Researcher: The target is a bacterial DUF86 domain-containing protein, possibly just one domain of it. The binder is a nanobody, numbered sequentially rather than by an antibody scheme.

Target sequence: MLSPEDAVRLRHMLEATEKAMTFSKNRTRADLDTDEQLTLALTRLLEIIGEAAAAVSESVRNQDTGISWRAIIGTRNRLIHGYFDVDKDIIWKIISQDLPHLLAELRRRLA

Starting nanobody: EVQLVESGGGVVQPGGSLRLSCVASRIKYGPPNMAWYRQTPGNQRDWLATILLFVGPKYADSVKGRFTVSRDNAKNTVYLQMNSLRPEDTALYYCRDEYSGYWGQGTLVTVSS

Predicted structure:
């Protein structure tokens, strides 16, 4: 059912999600204020997730309502447009609250 | 910090429908992880549904198929569409920002025969 190309794109999403969770392990929201390297890495990983999501075929995205494709892609667009106003609060909330659920959904599709 | 205000509660007959709203303010972006709960007198708050940003919503078995959560990010609002209401759905309904743990003040839903 899932094309090889779409499977690769889902794997890219999965790997970036895993890295973001690894990099944020044992970290706090306050760390984003003092660790620029962490902040840049997490922001880039969210962008990678969105880029990979945008490359998944429209047919898969339209059929798969368990993943919020428009929100994932839209978040990447907001991060890019907000170069001078990156919201560390929303980045941290996505990393800490959303990514664990997205990880589980991606793993199910690639199992 | 975040302020949550529920609205849309009221009195409805069994089988009827209501749509609750939860508006989030005092933050740039609405909370990604929002949930609905309800409480009857003398009982703890029961989880009903959760809406997330990157994945689809999740529901308690007691409301699955009858209740639907949705979000309008432009308005920082989360909705709970309640269909096929029963007298046992009578409760005070709350939204909660699951990140901060902050609650709204609640909106009363009464389903009376």

Where does it sit?

Modeller: On a mostly helical site. The binder's CDR2 runs along a target loop at Gly66 and Ser68, beside a hydrophobic patch including Ile72, Ile94 and Leu99. CDR1 and CDR3 lie near target Ile90, Lys93 and Gln97. All structures and outcomes here are computed, and none is confirmed by experiment.

Researcher: The first round changes tyrosine 29 to tryptophan and leucine 52 to phenylalanine. Tyr29 touches target Ile90, and Leu52 target Asp98 and His101. Is the predicted result an upgrade or a downgrade?

Modeller: An upgrade, and it becomes the running best. Trp29 adds target Thr75 and Arg78, while Phe52 keeps only His101. The larger indole probably covers more surface, though either substitution could be responsible.

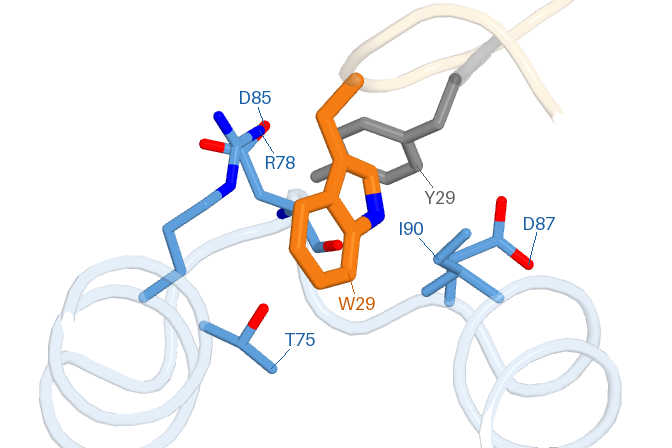
Tyrosine 29 to tryptophan near target Thr75, Arg78 and Ile90, with the old side chain gray, the new orange and the target blue. These views use one predicted model apiece and draw its polar contacts as dashes; the discussion ignores those that don't recur across predictions.

Researcher: Next come tryptophan 29 to tyrosine, phenylalanine 52 to glycine and phenylalanine 54 to methionine. Besides those new contacts, this affects Phe54's place against target Ala71, Ile72, Thr75, Ile94, Asp98 and Leu99. True or false: predicted binding strengthens.

Modeller: False; it gets far weaker, with no reliable placement for the binder. Shrinking or removing these rings together probably sacrifices too much packing.

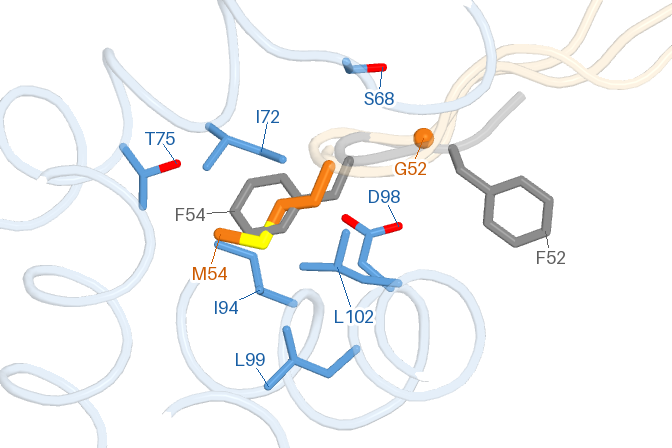
Phenylalanine 54 to methionine and phenylalanine 52 to glycine, with target Ile72, Ile94 and Asp98.

Researcher: Does the model tighten or loosen the complex with leucine 53 to tryptophan and phenylalanine 54 to valine? Leu53 touches target Ala71 and Ile94, and Phe54 covers the hydrophobic patch.

Modeller: It loosens greatly. Trp53 gains no partners, while Val54 picks up target Leu102 but loses Ala71, Thr75, Ile94 and Leu99. Valine may be too short here.

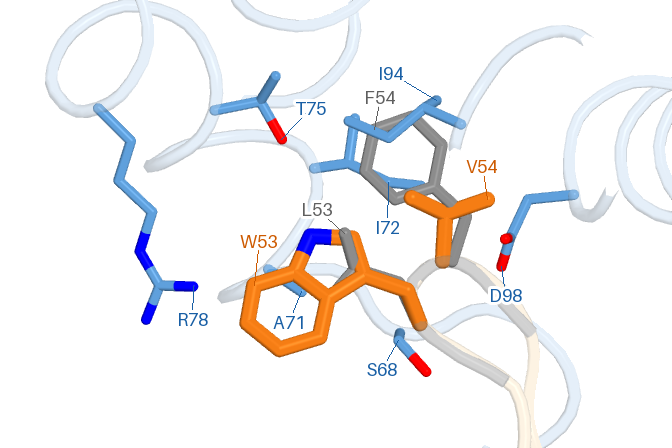
Phenylalanine 54 to valine and leucine 53 to tryptophan, with target Ala71, Ile72 and Ile94.

Researcher: Take asparagine 33 to methionine, phenylalanine 54 to leucine and aspartate 97 to glutamate. Asn33 hydrogen-bonds to target Gln97 and Asp98, Phe54 occupies the patch, and binder Asp97 has no steady contact. Predicted upgrade or downgrade?

Modeller: A downgrade. Met33 trades those bonds for contact with target His101, Leu54 covers less of the patch, and binder Glu97 only grazes target Gln97. The lost polar bonds may contribute.

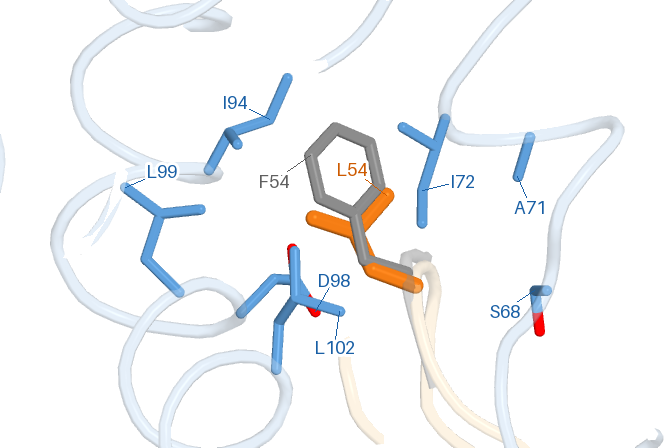
Phenylalanine 54 to leucine, with target Ile72, Ile94 and Leu99.

Researcher: Now phenylalanine 54 to leucine comes with tyrosine 99 to tryptophan and serine 100 to tyrosine. Phe54 sits in the patch, Tyr99 touches target Trp92, Lys93 and Gln97, and Ser100 has no steady partner. True or false: modelled binding strengthens.

Modeller: True, it improves, making this the running best. Trp99 lies against target Ile90, Lys93, Ile94 and Gln97 and hydrogen-bonds to Asp98. Tyr100 meets target Lys93, and Leu54 touches Ile72, Asp98 and Leu102. Since Leu54 also appears in the previous downgrade, CDR3 is the likelier source of the gain, with the indole offering both a broad face and a hydrogen-bond donor.

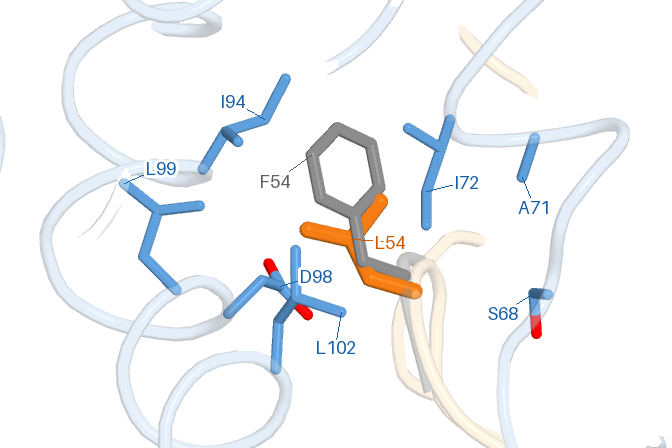
Phenylalanine 54 to leucine, with target Ile72, Asp98 and Leu102.

Researcher: Do leucine 54 to alanine and tyrosine 100 to leucine, which alter those contacts with target Ile72, Leu102 and Lys93, tighten or loosen the modelled complex?

Modeller: They loosen it severely, leaving no trustworthy arrangement. Alanine probably underfills the patch, and leucine lacks a ring to lay along the lysine.

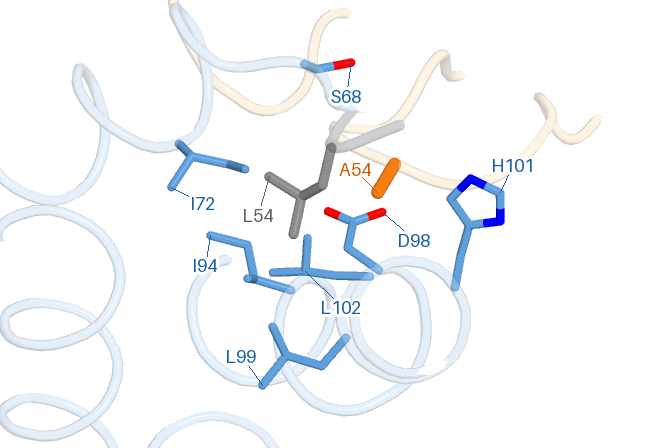
Leucine 54 to alanine, with target Ile72, Asp98 and Leu102.

Researcher: Consider proline 31 to leucine, asparagine 33 to glutamine and lysine 58 to serine. Pro31 has no steady contact, Asn33 bonds to target Asp98, and Lys58 brushes target His101. Predicted upgrade or downgrade?

Modeller: Neither; a sideways move, so the running best stays. Gln33 adds a bond to the backbone of target Gln97, while binder Trp99 loses one to that residue, perhaps cancelling the gain. Leu31 and Ser58 make no lasting contact.

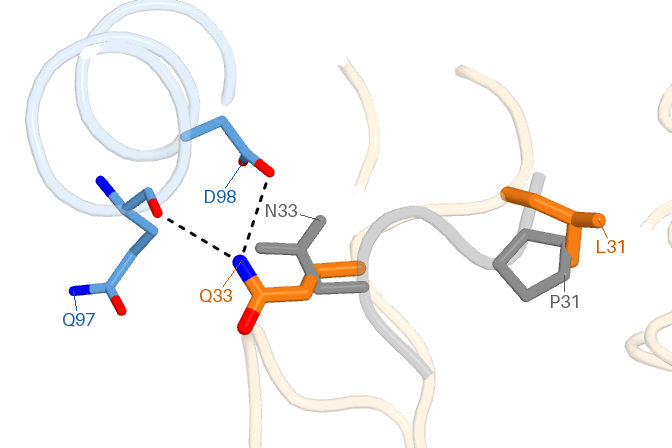
Asparagine 33 to glutamine and proline 31 to leucine, with target Gln97 and Asp98.

Researcher: Next are tryptophan 29 to valine, phenylalanine 52 to tyrosine and leucine 54 to tyrosine. Trp29 touches target Arg78 and Ile90, Phe52 target His101, and Leu54 the patch. True or false: predicted binding strengthens.

Modeller: False; it gets weaker. Tyr52 hydrogen-bonds to target His101 and Tyr54 covers more of the patch, but Val29 loses steady contact. That loss plausibly outweighs the additions.

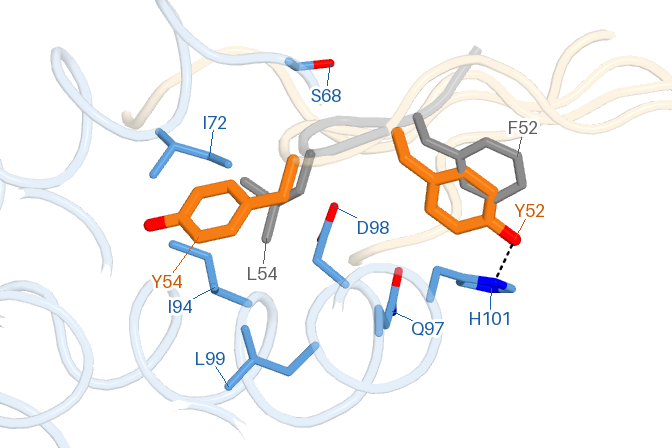
Leucine 54 to tyrosine and phenylalanine 52 to tyrosine, with target Ile72, Ile94 and His101.

Researcher: What about tryptophan 29 to phenylalanine, phenylalanine 52 to leucine and glycine 56 to asparagine? The rings touch target Arg78, Ile90 and His101, and Gly56 bonds backbone to backbone with target Gly66. Is the modelled complex tighter or looser?

Modeller: Much looser, and its geometry is uncertain. The smaller side chains may lose packing, and asparagine may disturb a backbone shape that suits glycine.

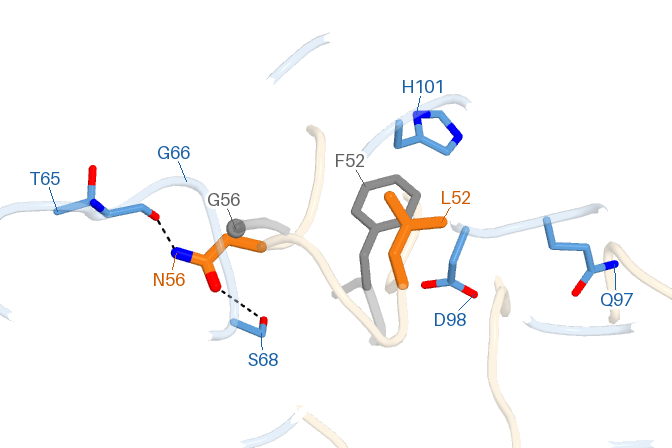
Glycine 56 to asparagine and phenylalanine 52 to leucine, with target Gly66 and His101.

Researcher: Then glycine 56 to tyrosine and tyrosine 100 to histidine, at the contacts with target Gly66 and Lys93. Predicted upgrade or downgrade?

Modeller: A large downgrade, without a dependable docking position. Bulk beside the target loop or a smaller ring at Lys93 could be responsible.

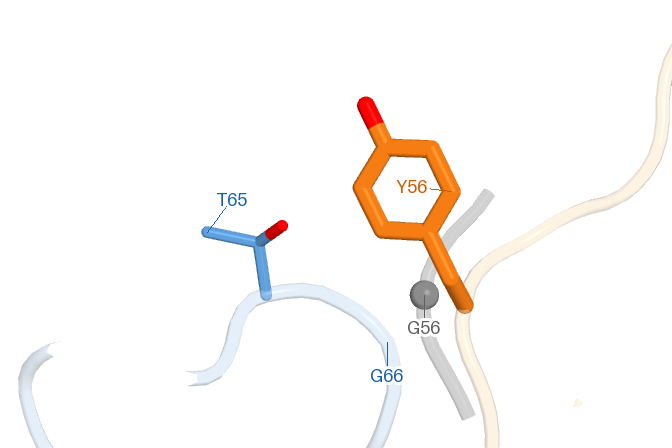
Glycine 56 to tyrosine, with target Thr65 and Gly66.

Researcher: True or false: leucine 54 to serine and tyrosine 100 to valine strengthen predicted binding. Leu54 rests in the patch, and Tyr100 against target Lys93.

Modeller: False; it gets far weaker, and the model cannot settle on a complex. Small, polar serine is probably a poor match for the hydrophobic patch, and valine has little reach.

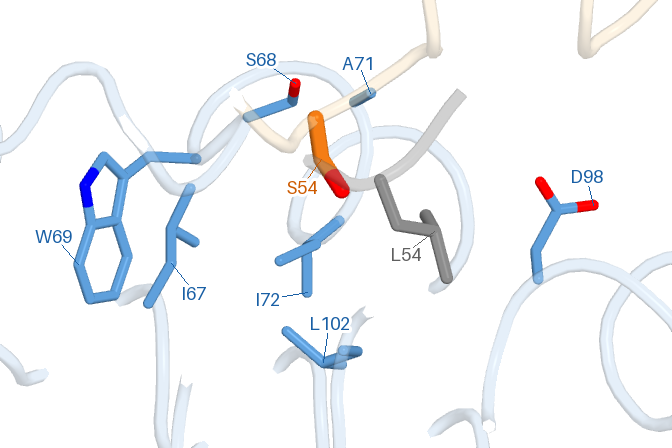
Leucine 54 to serine laid onto the earlier design's pose, with target Ile72, Asp98 and Leu102.

Researcher: This round combines proline 31 to leucine, proline 32 to glycine and asparagine 33 to glutamine. Neither proline holds a steady contact, and Asn33 bonds to target Asp98. Does the modelled complex tighten or loosen?

Modeller: It tightens, and this becomes the running best. Gln33 bonds to the backbone of target Gln97, and Trp29 gains a backbone bond to target Arg78, though Leu31 and Gly32 have no steady partners. Replacing both rigid prolines may let CDR1 settle better. The sideways round shares Leu31 and Gln33, so gaining Gly32 or keeping Lys58 could make the difference.

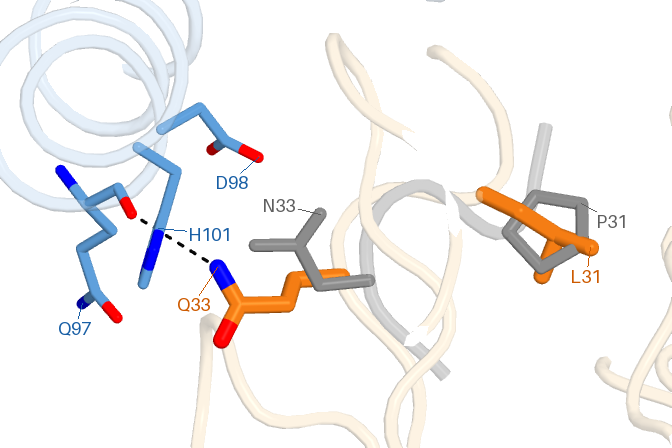
Asparagine 33 to glutamine and proline 31 to leucine, with target Gln97, Asp98 and His101.

Researcher: Now tryptophan 29 to tyrosine and tryptophan 99 to tyrosine. Trp29 holds target Arg78 and Ile90, while Trp99 touches target Ile90, Lys93, Ile94, Gln97 and Asp98. Predicted upgrade or downgrade?

Modeller: A large downgrade. Tyr29 shifts to target His81, Asp87 and Asp89. Tyr99 returns to target Trp92, Lys93 and Gln97, losing the Asp98 bond. Neither isoleucine is touched by these rings, suggesting the indoles fit better.

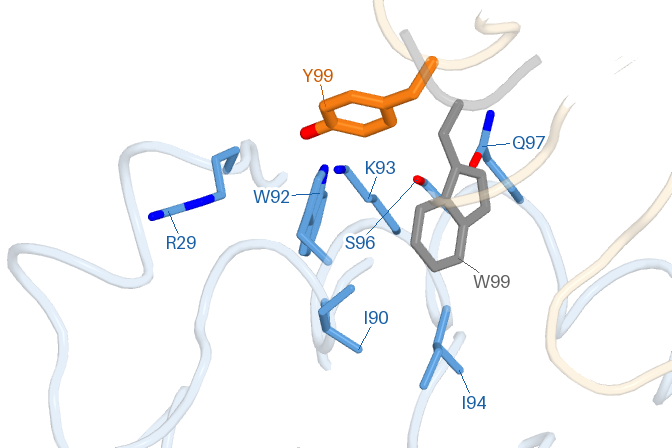
Tryptophan 99 to tyrosine, with target Ile90, Trp92, Lys93 and Gln97.

Researcher: Take valine 55 to proline, glutamate 98 to aspartate and tyrosine 100 to isoleucine. Val55's backbone bonds to target Ser68, and the residue touches His101, Leu102 and Glu105. Binder Glu98 skims target Gln97, and Tyr100 meets target Lys93. True or false: predicted binding strengthens.

Modeller: False; it falls sharply, with no credible placement. Proline lacks a backbone NH and may disrupt pairing with the target loop, though the other substitutions could contribute.

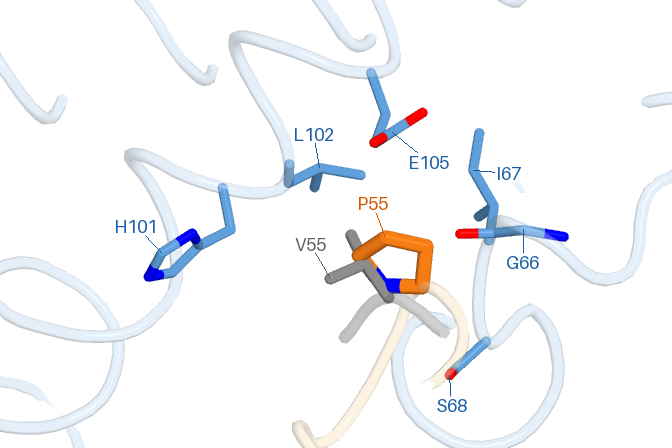
Valine 55 to proline laid onto the earlier design's pose, with target Ser68, His101 and Leu102.

Researcher: Do tryptophan 29 to leucine, glycine 56 to valine and tyrosine 100 to arginine tighten or loosen the modelled complex? The old residues meet target Arg78, Gly66 and Lys93, respectively.

Modeller: They loosen it greatly, leaving the binder's position unresolved. Leucine offers less surface, branched valine may strain the backbone, and arginine may repel the lysine.

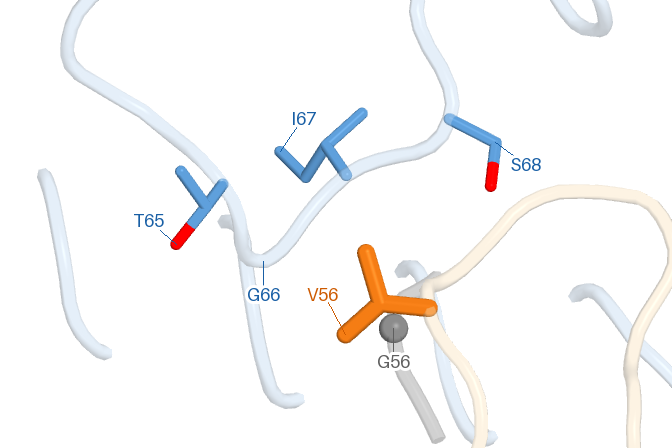
Glycine 56 to valine, with target Thr65, Gly66 and Ser68.

Researcher: Next, tryptophan 29 to glutamine and phenylalanine 52 to threonine replace the rings against target Arg78, Ile90 and His101. Predicted upgrade or downgrade?

Modeller: A steep downgrade, and no convincing complex emerges. Smaller polar side chains probably cannot replace that packing.

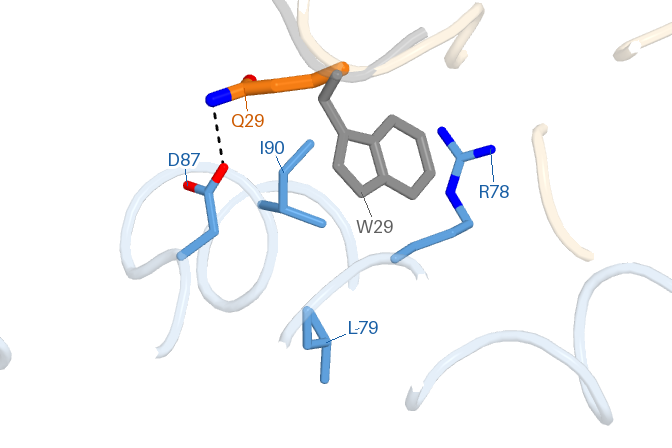
Tryptophan 29 to glutamine, with target Arg78 and Ile90.

Researcher: True or false: glutamine 33 to tyrosine and glycine 56 to tyrosine strengthen modelled binding. The old residues bond to the target backbone at Gln97 and Gly66.

Modeller: False; it gets far weaker. Yet Tyr33 bonds to target Lys93, Ile94 and Asp98, and Tyr56 keeps the Gly66 bond and adds Thr65. Elsewhere, Trp29 loses a bond to target Arg78, Leu53 loses Ile94 and Leu54 loses Leu102. The new bulk may displace existing contacts.

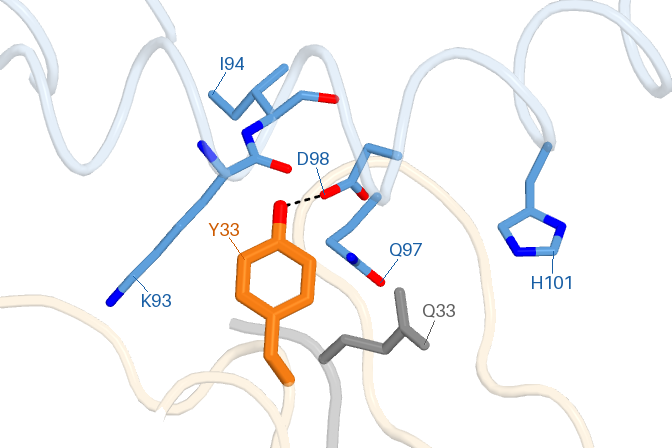
Glutamine 33 to tyrosine, with target Lys93, Gln97 and Asp98.

Researcher: What of glycine 30 to tyrosine and leucine 53 to glycine? Gly30 scarcely reaches target Arg78, while Leu53 touches target Ile94 and bonds through its backbone to Asp98. Is the modelled complex tighter or looser?

Modeller: Far looser. Gly53 makes only faint contact. Tyr30 takes up target Ile90 and Ile94 while binder Trp99 loses both, suggesting that the rings compete for the same surface.

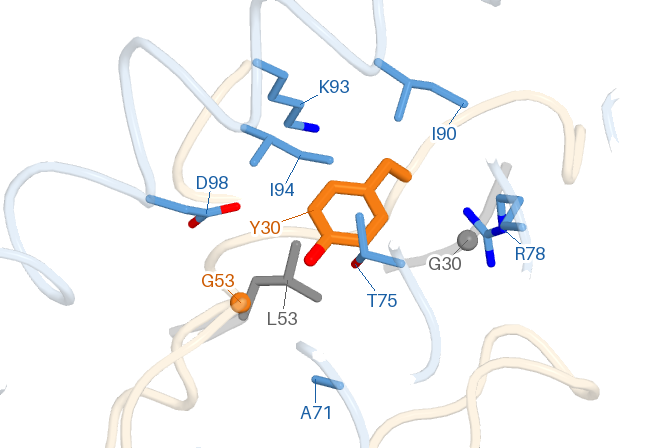
Leucine 53 to glycine and glycine 30 to tyrosine, with target Ile90, Ile94 and Asp98.

Researcher: Consider tryptophan 29 to tyrosine and leucine 54 to phenylalanine. Trp29 holds target Arg78 and Ile90, and Leu54 touches target Ile72, Asp98, Leu99 and Leu102. Predicted upgrade or downgrade?

Modeller: A downgrade. Tyr29 keeps target Ile90 and a backbone bond to Arg78, but stops lying against the arginine. Phe54 gains target Ala71, Thr75 and Ile94 while losing Leu102. Losing the indole may matter, but the contacts don't clearly explain the result.

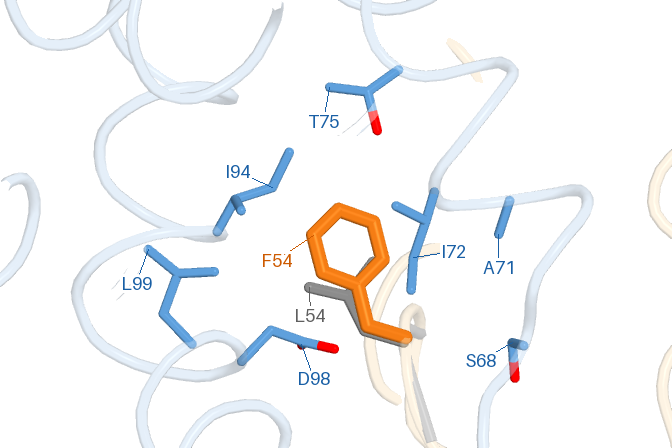
Leucine 54 to phenylalanine, with target Ala71, Ile72, Thr75 and Ile94.

Researcher: Which design is best overall?

Modeller: The one from round twelve, carrying Trp29, Leu31, Gly32, Gln33, Phe52, Leu54, Trp99 and Tyr100. It is predicted to bind far better than the start, with a confidently modelled interface.

Final nanobody: EVQLVESGGGVVQPGGSLRLSCVASRIKWGLGQMAWYRQTPGNQRDWLATIFLLVGPKYADSVKGRFTVSRDNAKNTVYLQMNSLRPEDTALYYCRDEWYGYWGQGTLVTVSS

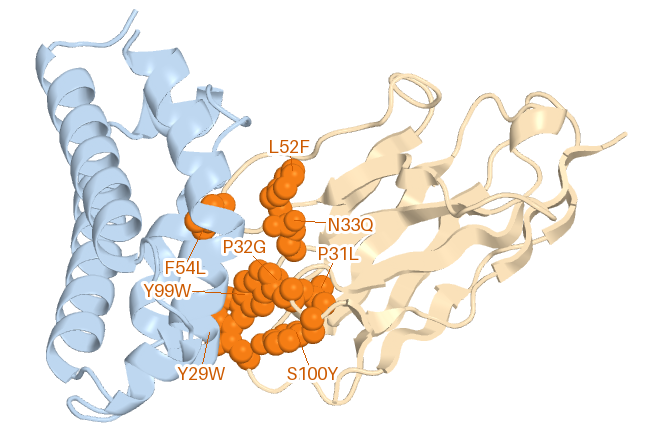
The whole final complex, with the target pale blue, the binder pale orange and side chains that differ from the start as orange spheres.

Researcher: What does this target want from a binder?

Modeller: The predictions favor tryptophan at binder position 29, against target Arg78 and Ile90, and at 99, spanning target Ile90 to Asp98. They favor aromatic rings at 52 and 100 for target His101 and Lys93, and glutamine at 33 for the backbone of target Gln97, following a proline-free 31 and 32.

In CDR2, they favor leucines at 53 and 54 on the hydrophobic patch, with Leu54, Val55 and Gly56 bonding through their backbones to target Ser68 and Gly66. They argue against shrinking the tryptophans, small residues at 53 or 54, proline at 55, replacing Gly56, and tyrosine at 30 or 33. Because every round combines substitutions, each of these preferences remains an inference.